Biochemist: How does a minibinder cover exposed hydrocarbon while satisfying the acidic side chains and backbone groups around it? That is the problem posed by this site on a UPF0033 domain-containing protein from Methanoculleus.

The target is: MYADLTADCIGACEAPMLIVKEMFGRLKKGQVLQVETDKPGVVQDVTSWAESQGFSIEEQLKNAGVTTLYIRKTAEWSEEQEKTVQTAEQRR

The starting binder is: SSNREFFPGLSDEEFERKYREVIESYEKSTELKKIARKMLAEGLSAEEIMEIIEKVMKERGYDVEYHRKHMKESLKILERARQ

The two are predicted to dock like this:
Amino acid sequence: MYADLTADCIGACEAPMLIVKEMFGRLKKGQVLQVETDKPGVVQDVTSWAESQGFSIEEQLKNAGVTTLYIRKTAEWSEEQEKTVQTAEQRR
Amino acid sequence: SSNREFFPGLSDEEFERKYREVIESYEKSTELKKIARKMLAEGLSAEEIMEIIEKVMKERGYDVEYHRKHMKESLKILERARQ
């Protein structure tokens, strides 16, 4: 499947969810992020996050221990928007 | 549930600095992996690839010890998956 950007989290990847959110925020609405990882925990975290936000997981492939996820930005979202909500909640 | 929880107890300035450091480290590592994937496709061995990548790390002023360790781990996975 075609993707507009890739989050390459194969091997040692510090803070993979931070990376995924950063790259996803760079997408325009309707674009697709490819996430590559060899760690099942990352697959679970990315999948849970995408579902919680309502984004579509268009495809999930596994080959030789590497899982590839294709996630479509089906609604407006940015890391800046998530940070703003996060900051407001902390100020309460 | 948020990236801020990754770095508890940091001021806004400290959090932003750490966040930027993580992104920069990721971008450096990803660039090196792209080079390694190309050399794997050209048929070079993991040993040959590490030698070349270390030269790139030195030329670019990257932390050689840090990136060597991470690239060795990544190469094992990439080599297995190239088929």
């Amino acid at each position: 499947m075609y993707a507009d950007l890739t989050a390459d989290c194969i091997g040692a990847c510090e803070a993979p969810m931070l990376i995924v959110k950063e790259m996803f925020g760079r997408l325009k609405k309707g674009q697709v992020l490819q996430v590559e990882t060899d760690k099942p925990g990352v697959v679970q975290d990315v999948t849970s996050w995408a579902e919680s936000q309502g984004f579509s997981i268009e495809e999930q492939l596994k080959n030789a221990g590497v899982t590839t996820l294709y996630i479509r930005k089906t609604a407006e979202w940015s890391e800046e928007q998530e940070k703003t909500v996060q900051t407001a909640e902390q100020r309460r | 549930s948020s990236n801020r929880e990754f770095f508890p107890g940091l001021s806004d300035e400290e959090f932003e600095r750490k966040y930027r450091e993580v992104i920069e480290s990721y971008e450096k590592s990803t660039e090196l992996k792209k080079i390694a994937r190309k050399m794997l496709a050209e048929g070079l061995s993991a040993e040959e690839i590490m030698e070349i990548i270390e030269k790139v790390m030195k030329e670019r002023g990257y932390d050689v010890e840090y990136h060597r360790k991470h690239m060795k781990e990544s190469l094992k996975i990439l080599e297995r998956a190239r088929q």

Structural biologist: All structures and outcomes here are computed by assessing modelled interfaces, not measured. The binder's opening loop and first helix meet target Leu18 and its neighbours, while its third helix lies against the target's Ile10 to Ala12 loop. Each step is compared with the template, the best design so far.

Biochemist: What happens with binder Asn3 to Gly and Arg82 to Ala?

Structural biologist: The modelled interface holds level, so the template stays. Asn3, in the opening loop, packs against target Leu18 and hydrogen-bonds to Glu79, whereas glycine only grazes Leu18. Those contacts seem dispensable. Position 82 has no lasting target contact either way.

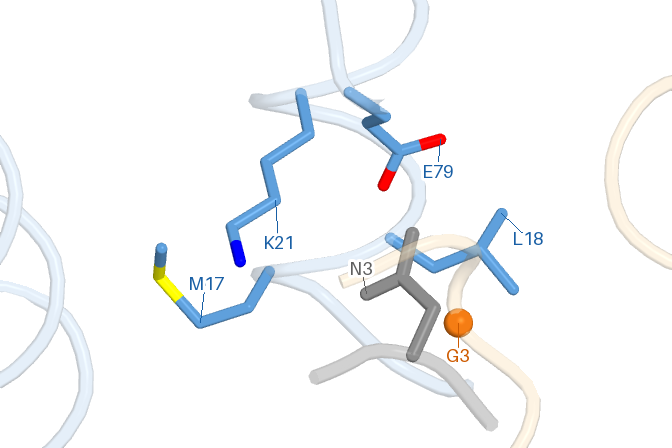
Binder Asn3 to Gly near target Leu18 and Glu79, with the old side chain gray, the new one orange and target residues blue. Each close-up shows one of several predicted models, with close polar atoms joined by dashes; only those that persist from model to model count as bonds in the text.

Biochemist: And Tyr19 to Arg with His70 to Arg?

Structural biologist: The modelled interface improves, and both edits enter the template. In the first helix, Arg19 keeps the packing on target Leu18 and replaces hydrogen bonds to Glu22 and Glu79 with salt bridges. In the third, Arg70 still packs on target Ala12 and adds a hydrogen bond to its backbone. Arginine's long stem and charged tip plausibly suit both places, though the credit cannot be divided.

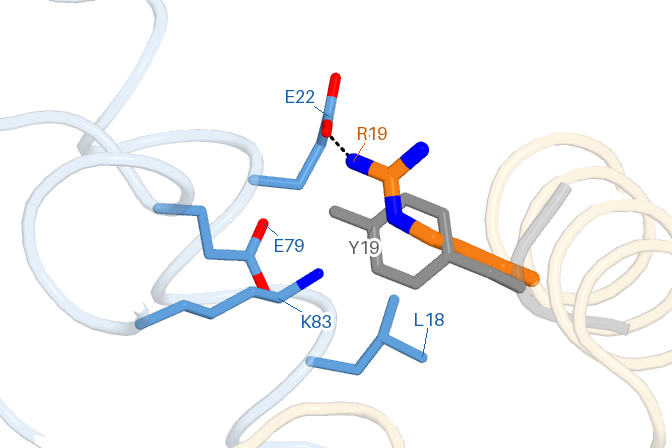
Binder Tyr19 to Arg beside target Leu18, Glu22 and Glu79.

Biochemist: What about Ser2 to Leu and Lys33 to Asp?

Structural biologist: The modelled interface deteriorates sharply, and neither is kept. Leu2 gains packing on target Lys21 and Glu79. But Lys33, in the first helix, forms a salt bridge with target Asp8 and a hydrogen bond to the Ile10 backbone. Aspartate loses both and sets negative charge beside Asp8, the likelier cause.

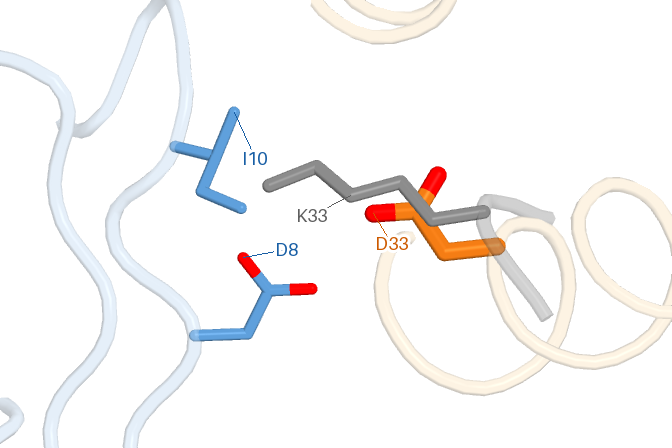
Binder Lys33 to Asp near target Asp8 and Ile10.

Biochemist: Phe6 to Trp with Phe7 to Ala?

Structural biologist: The modelled interface is essentially unchanged, as is the template. Trp6 stays on target Leu18 and trades Met17 for Ala15, while Ala7 gives up its Leu18 contact. The larger ring may compensate, or Phe7 may contribute little.

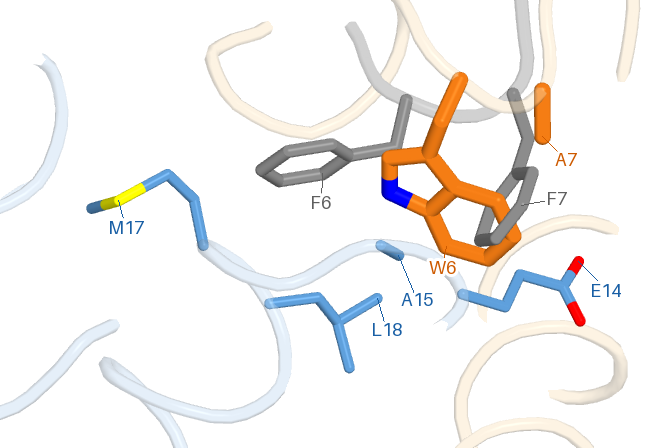
Binder Phe6 to Trp and Phe7 to Ala near target Ala15, Met17 and Leu18.

Biochemist: How do Ser1 to Asn and Arg70 to Glu fare?

Structural biologist: The modelled interface deteriorates, so we retain the template. Either residue at position 1 merely brushes target Gln86. Glu70 packs on target Ala12 but lacks arginine's backbone hydrogen bond. A carboxylate cannot donate to a carbonyl, which may explain the loss.

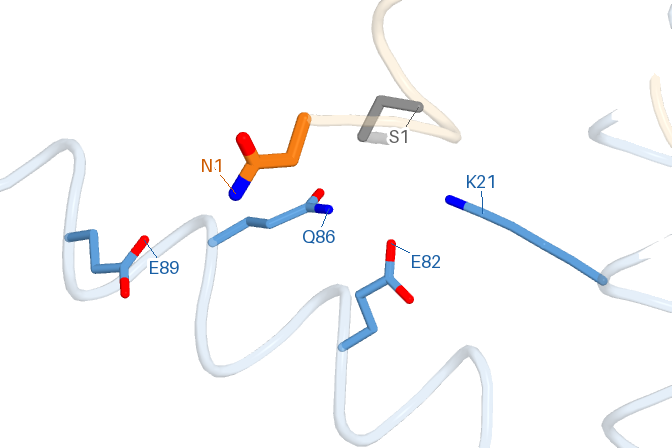
Binder Ser1 to Asn near target Lys21 and Gln86.

Biochemist: Suppose we take Ile23 to Leu and Ser74 to Asp.

Structural biologist: No real change in the modelled interface, and neither carries forward. Leucine packs from the first helix on target Leu18 and Glu22, just as its isomer does. Position 74, in the third helix, switches its hydrogen bond from the target's Ile10 backbone to that of Ala12, apparently an even exchange.

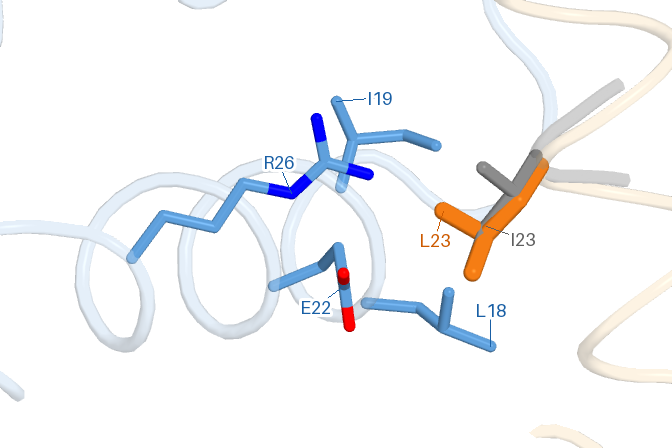
Binder Ile23 to Leu beside target Leu18 and Glu22.

Biochemist: Asn3 to Phe together with Arg19 to Met?

Structural biologist: The modelled interface comes out about equal, and the template stands. Met19 keeps target Leu18 but loses the salt bridges to Glu22 and Glu79. Phe3 exchanges a hydrogen bond to Glu79 for packing on Ala15 and Leu18. Added nonpolar contact may offset the lost charge pairing.

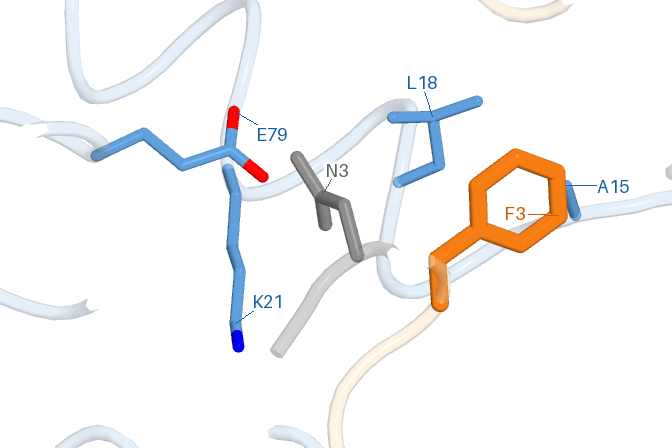
Binder Asn3 to Phe near target Ala15, Leu18 and Glu79.

Biochemist: What if Arg19 reverts to Tyr, alongside Tyr26 to Glu?

Structural biologist: The modelled interface deteriorates, and both are dropped. Position 19 returns from salt bridges to hydrogen bonds. Tyr26, in the first helix, packs on target Asp8, Ile19 and Met23 and hydrogen-bonds to the Thr6 and Asp8 backbone. Glu26 instead touches Cys13 and Ile19 and bonds to the Glu14 backbone, close to that residue's negative charge. Binder Lys18 also loses its salt bridge to Glu14. Repulsion and the missing ring could both contribute.

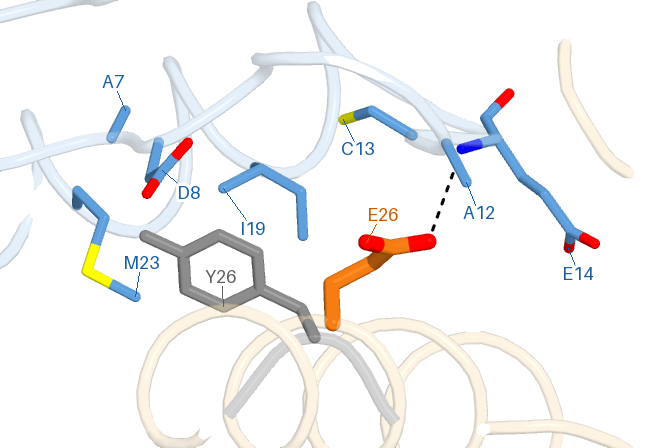
Binder Tyr26 to Glu among target Asp8, Cys13, Glu14, Ile19 and Met23.

Biochemist: Arg37 to Glu, with Ala81 to Leu?

Structural biologist: This leaves the modelled interface about where it is, so neither is adopted. Position 37, in the first helix, loses its salt bridge to target Glu36, and Leu81, in the third, packs on Val66 as alanine does. Either that bridge matters little or the larger leucine compensates.

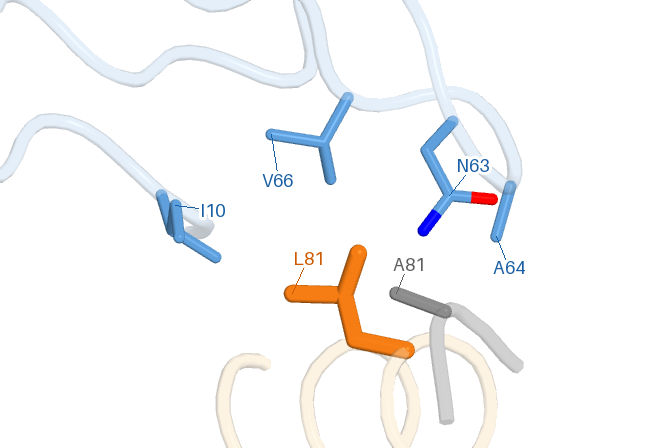
Binder Ala81 to Leu near target Asn63 and Val66.

Biochemist: And Arg19 to Met paired with Ser74 to Thr?

Structural biologist: Here the modelled interface deteriorates, and the template stays. Met19 again lacks the salt bridges, and Thr74 loses the hydrogen bond to the target's Ile10 backbone. Binder Glu73 also loses its contacts with target Gly11, Ala12 and Lys39. Threonine's branch may unsettle the fit against this loop, but the edits are not separated.

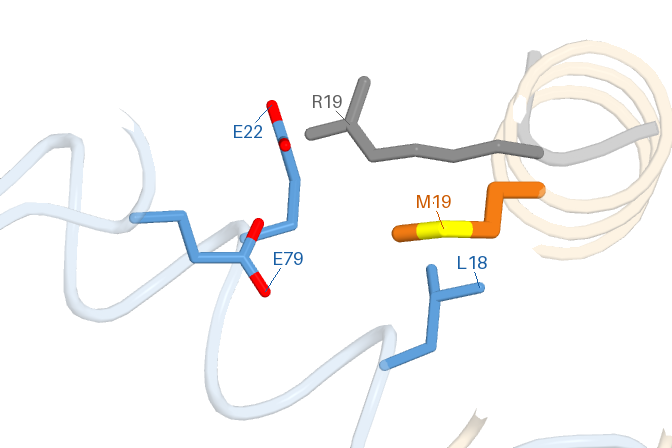
Binder Arg19 to Met beside target Leu18, Glu22 and Glu79.

Biochemist: What comes of Tyr66 to Ser and Arg70 to Leu?

Structural biologist: The modelled interface deteriorates, so these are set aside. Position 66, in the third helix, loses only a glancing contact with target Glu14. Leu70 packs on Ala12 without bonding to its backbone, much like glutamate, suggesting that packing alone is insufficient there.

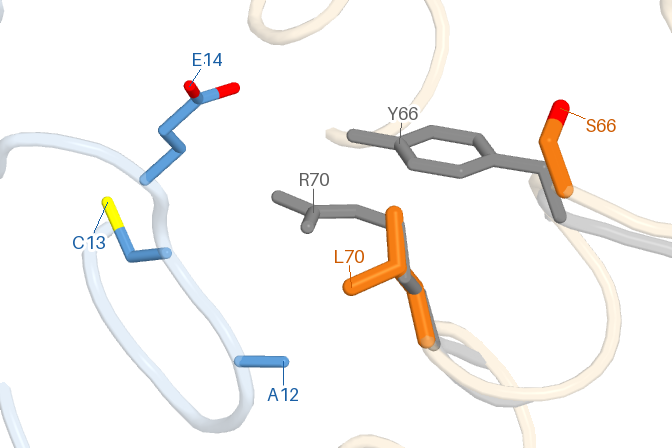
Binder Tyr66 to Ser and Arg70 to Leu near target Ala12, Cys13 and Glu14.

Biochemist: Asn3 to Tyr plus Tyr26 to Phe?

Structural biologist: The modelled interface is comparable, and the template is unaltered. Tyr3 packs on target Glu79 instead of hydrogen-bonding to it. Phe26 forfeits the backbone hydrogen bonds but packs on target Ala7, Asp8, Cys13 and Ile19. The ring seems to matter more than the hydroxyl.

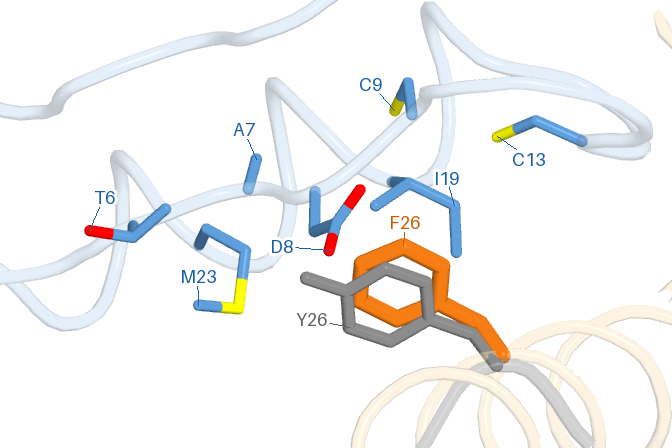
Binder Tyr26 to Phe among target Ala7, Asp8, Cys13 and Ile19.

Biochemist: How about Phe6 to Tyr and Ala81 to Met?

Structural biologist: With these the modelled interface improves, and both join the template. Tyr6 keeps target Met17 and Leu18, extends its packing to Ala15 and Pro16, and hydrogen-bonds to the Met17 backbone. Met81 stays on target Val66, and its own backbone bonds to Asn63. Each plausibly helps by adding a polar anchor beside nonpolar packing, but neither is tested alone.

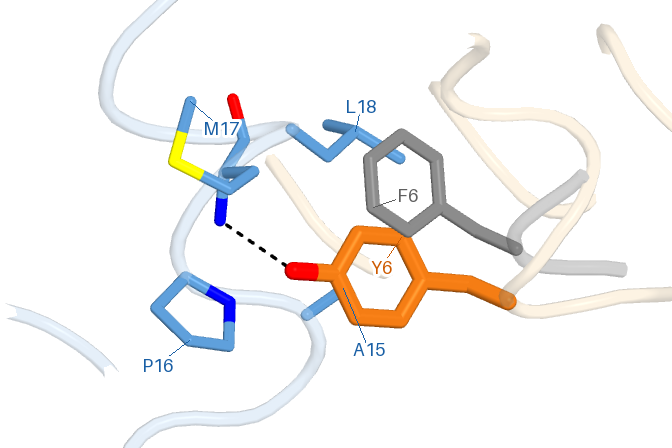
Binder Phe6 to Tyr beside target Ala15, Pro16, Met17 and Leu18.

Biochemist: Ile23 to Leu again, now with Arg37 to Met?

Structural biologist: The modelled interface deteriorates, and we keep the template. Leu23 adds packing on target Ile19, but Met37 loses salt bridges to Asp8 and Glu36. The hydrogen bonds from binder Ser74 and Met81 also disappear. Since both Leu23 and an arginine replacement are tolerated in earlier pairs, the contacts do not settle the cause.

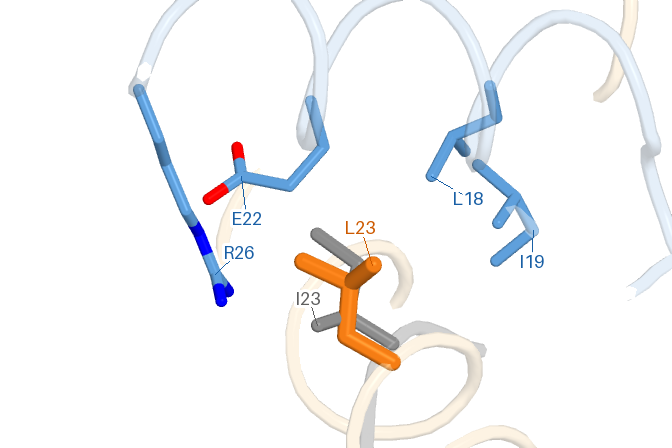
Binder Ile23 to Leu near target Leu18, Ile19 and Glu22.

Biochemist: Ser2 to His with Asn3 to Gly?

Structural biologist: The modelled interface scarcely moves, so the template holds. His2 just skims target Lys21, and Gly3 again sheds the Leu18 packing and Glu79 hydrogen bond. This tip of the binder appears permissive.

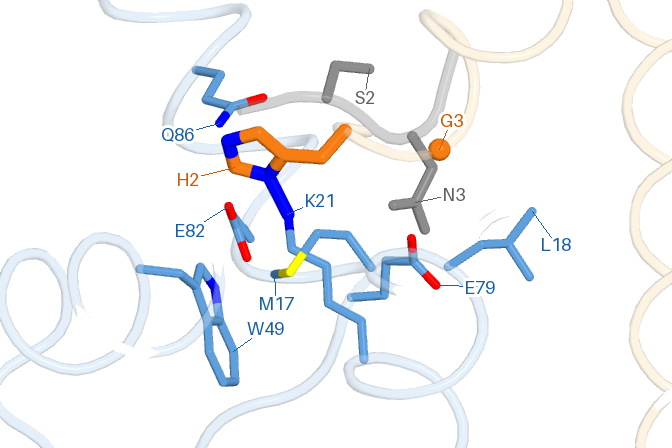
Binder Ser2 to His and Asn3 to Gly near target Leu18, Lys21 and Glu79.

Biochemist: Val56 to Ala and Arg82 to Ala?

Structural biologist: Nothing much changes in the modelled interface, and neither is retained. Position 56, in the second helix, and position 82 have no persistent target contact before or after, which fits the result.

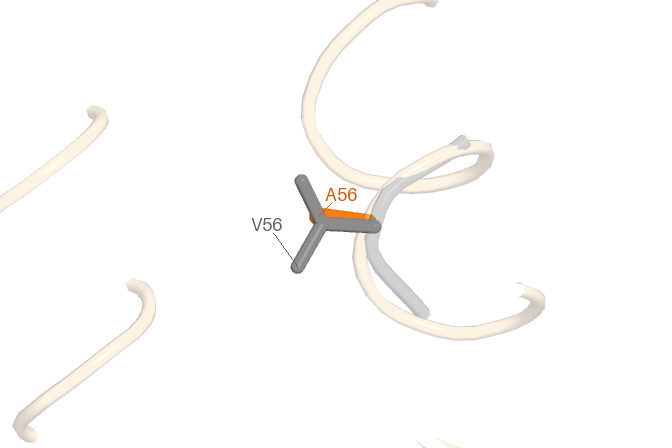
Binder Val56 to Ala, with no target residue close enough to draw.

Biochemist: What about Tyr26 to Leu and Arg70 to Gln?

Structural biologist: The modelled interface deteriorates greatly, and both are discarded. Leu26 keeps only target Ile19, losing Met23 and the backbone hydrogen bonds. Gln70 still bonds to the target's Ala12 backbone but no longer packs there. Leucine probably cannot cover what a ring does, though glutamine may share the blame.

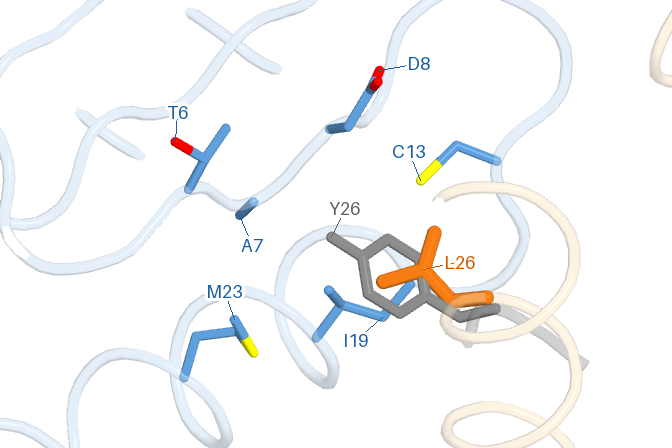
Binder Tyr26 to Leu near target Thr6, Asp8, Ile19 and Met23.

Biochemist: And Glu5 to Leu with Tyr26 to Phe?

Structural biologist: The modelled interface stays about the same, as does the template. Position 5, in the opening loop, has no regular target contact either way. Phe26 again trades hydrogen bonds for packing on target Ala7, Asp8 and Cys13 while keeping Ile19, supporting a preference for a ring.

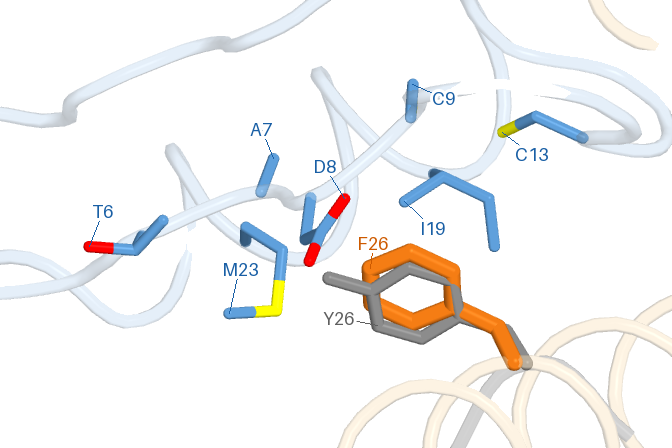
Binder Tyr26 to Phe near target Ala7, Asp8, Cys13 and Ile19.

Biochemist: Which design comes out best overall?

Structural biologist: The one carrying Phe6 to Tyr, Tyr19 to Arg, His70 to Arg and Ala81 to Met. Its modelled interface improves on the start and is confidently predicted.

Its sequence is: SSNREYFPGLSDEEFERKRREVIESYEKSTELKKIARKMLAEGLSAEEIMEIIEKVMKERGYDVEYHRKRMKESLKILERMRQ

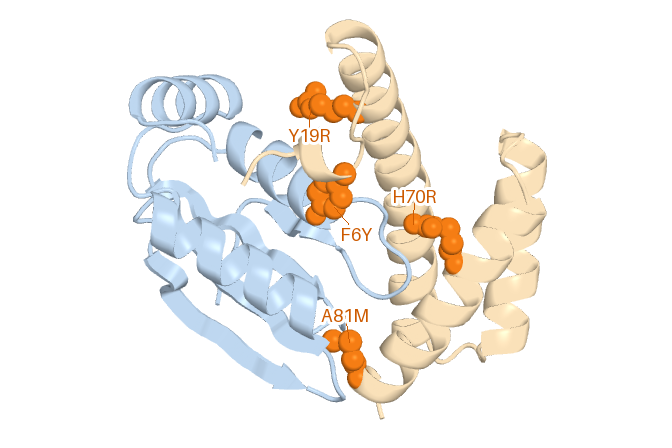
The final complex, with the target pale blue, the binder pale orange and side chains that differ from the start as orange spheres.

Biochemist: So what does this target want from a binder?

Structural biologist: With the caution that edits come in pairs, the predictions favor an aromatic ring at binder position 26, against target Ile19, and lysine at 33, beside target Asp8. They favor arginine at 19, between target Glu22 and Glu79, and at 70, where it both packs and hydrogen-bonds on target Ala12. Tyr6 and Ile23 cover the target's Leu18 patch, Ser74 bonds to its Ile10 backbone, and Met81 rests on its Val66. Binder positions 3, 5, 56 and 82 appear tolerant. The predictions argue against acidic side chains at 26, 33 or 70, against losing the ring at 26, and against giving up Arg70.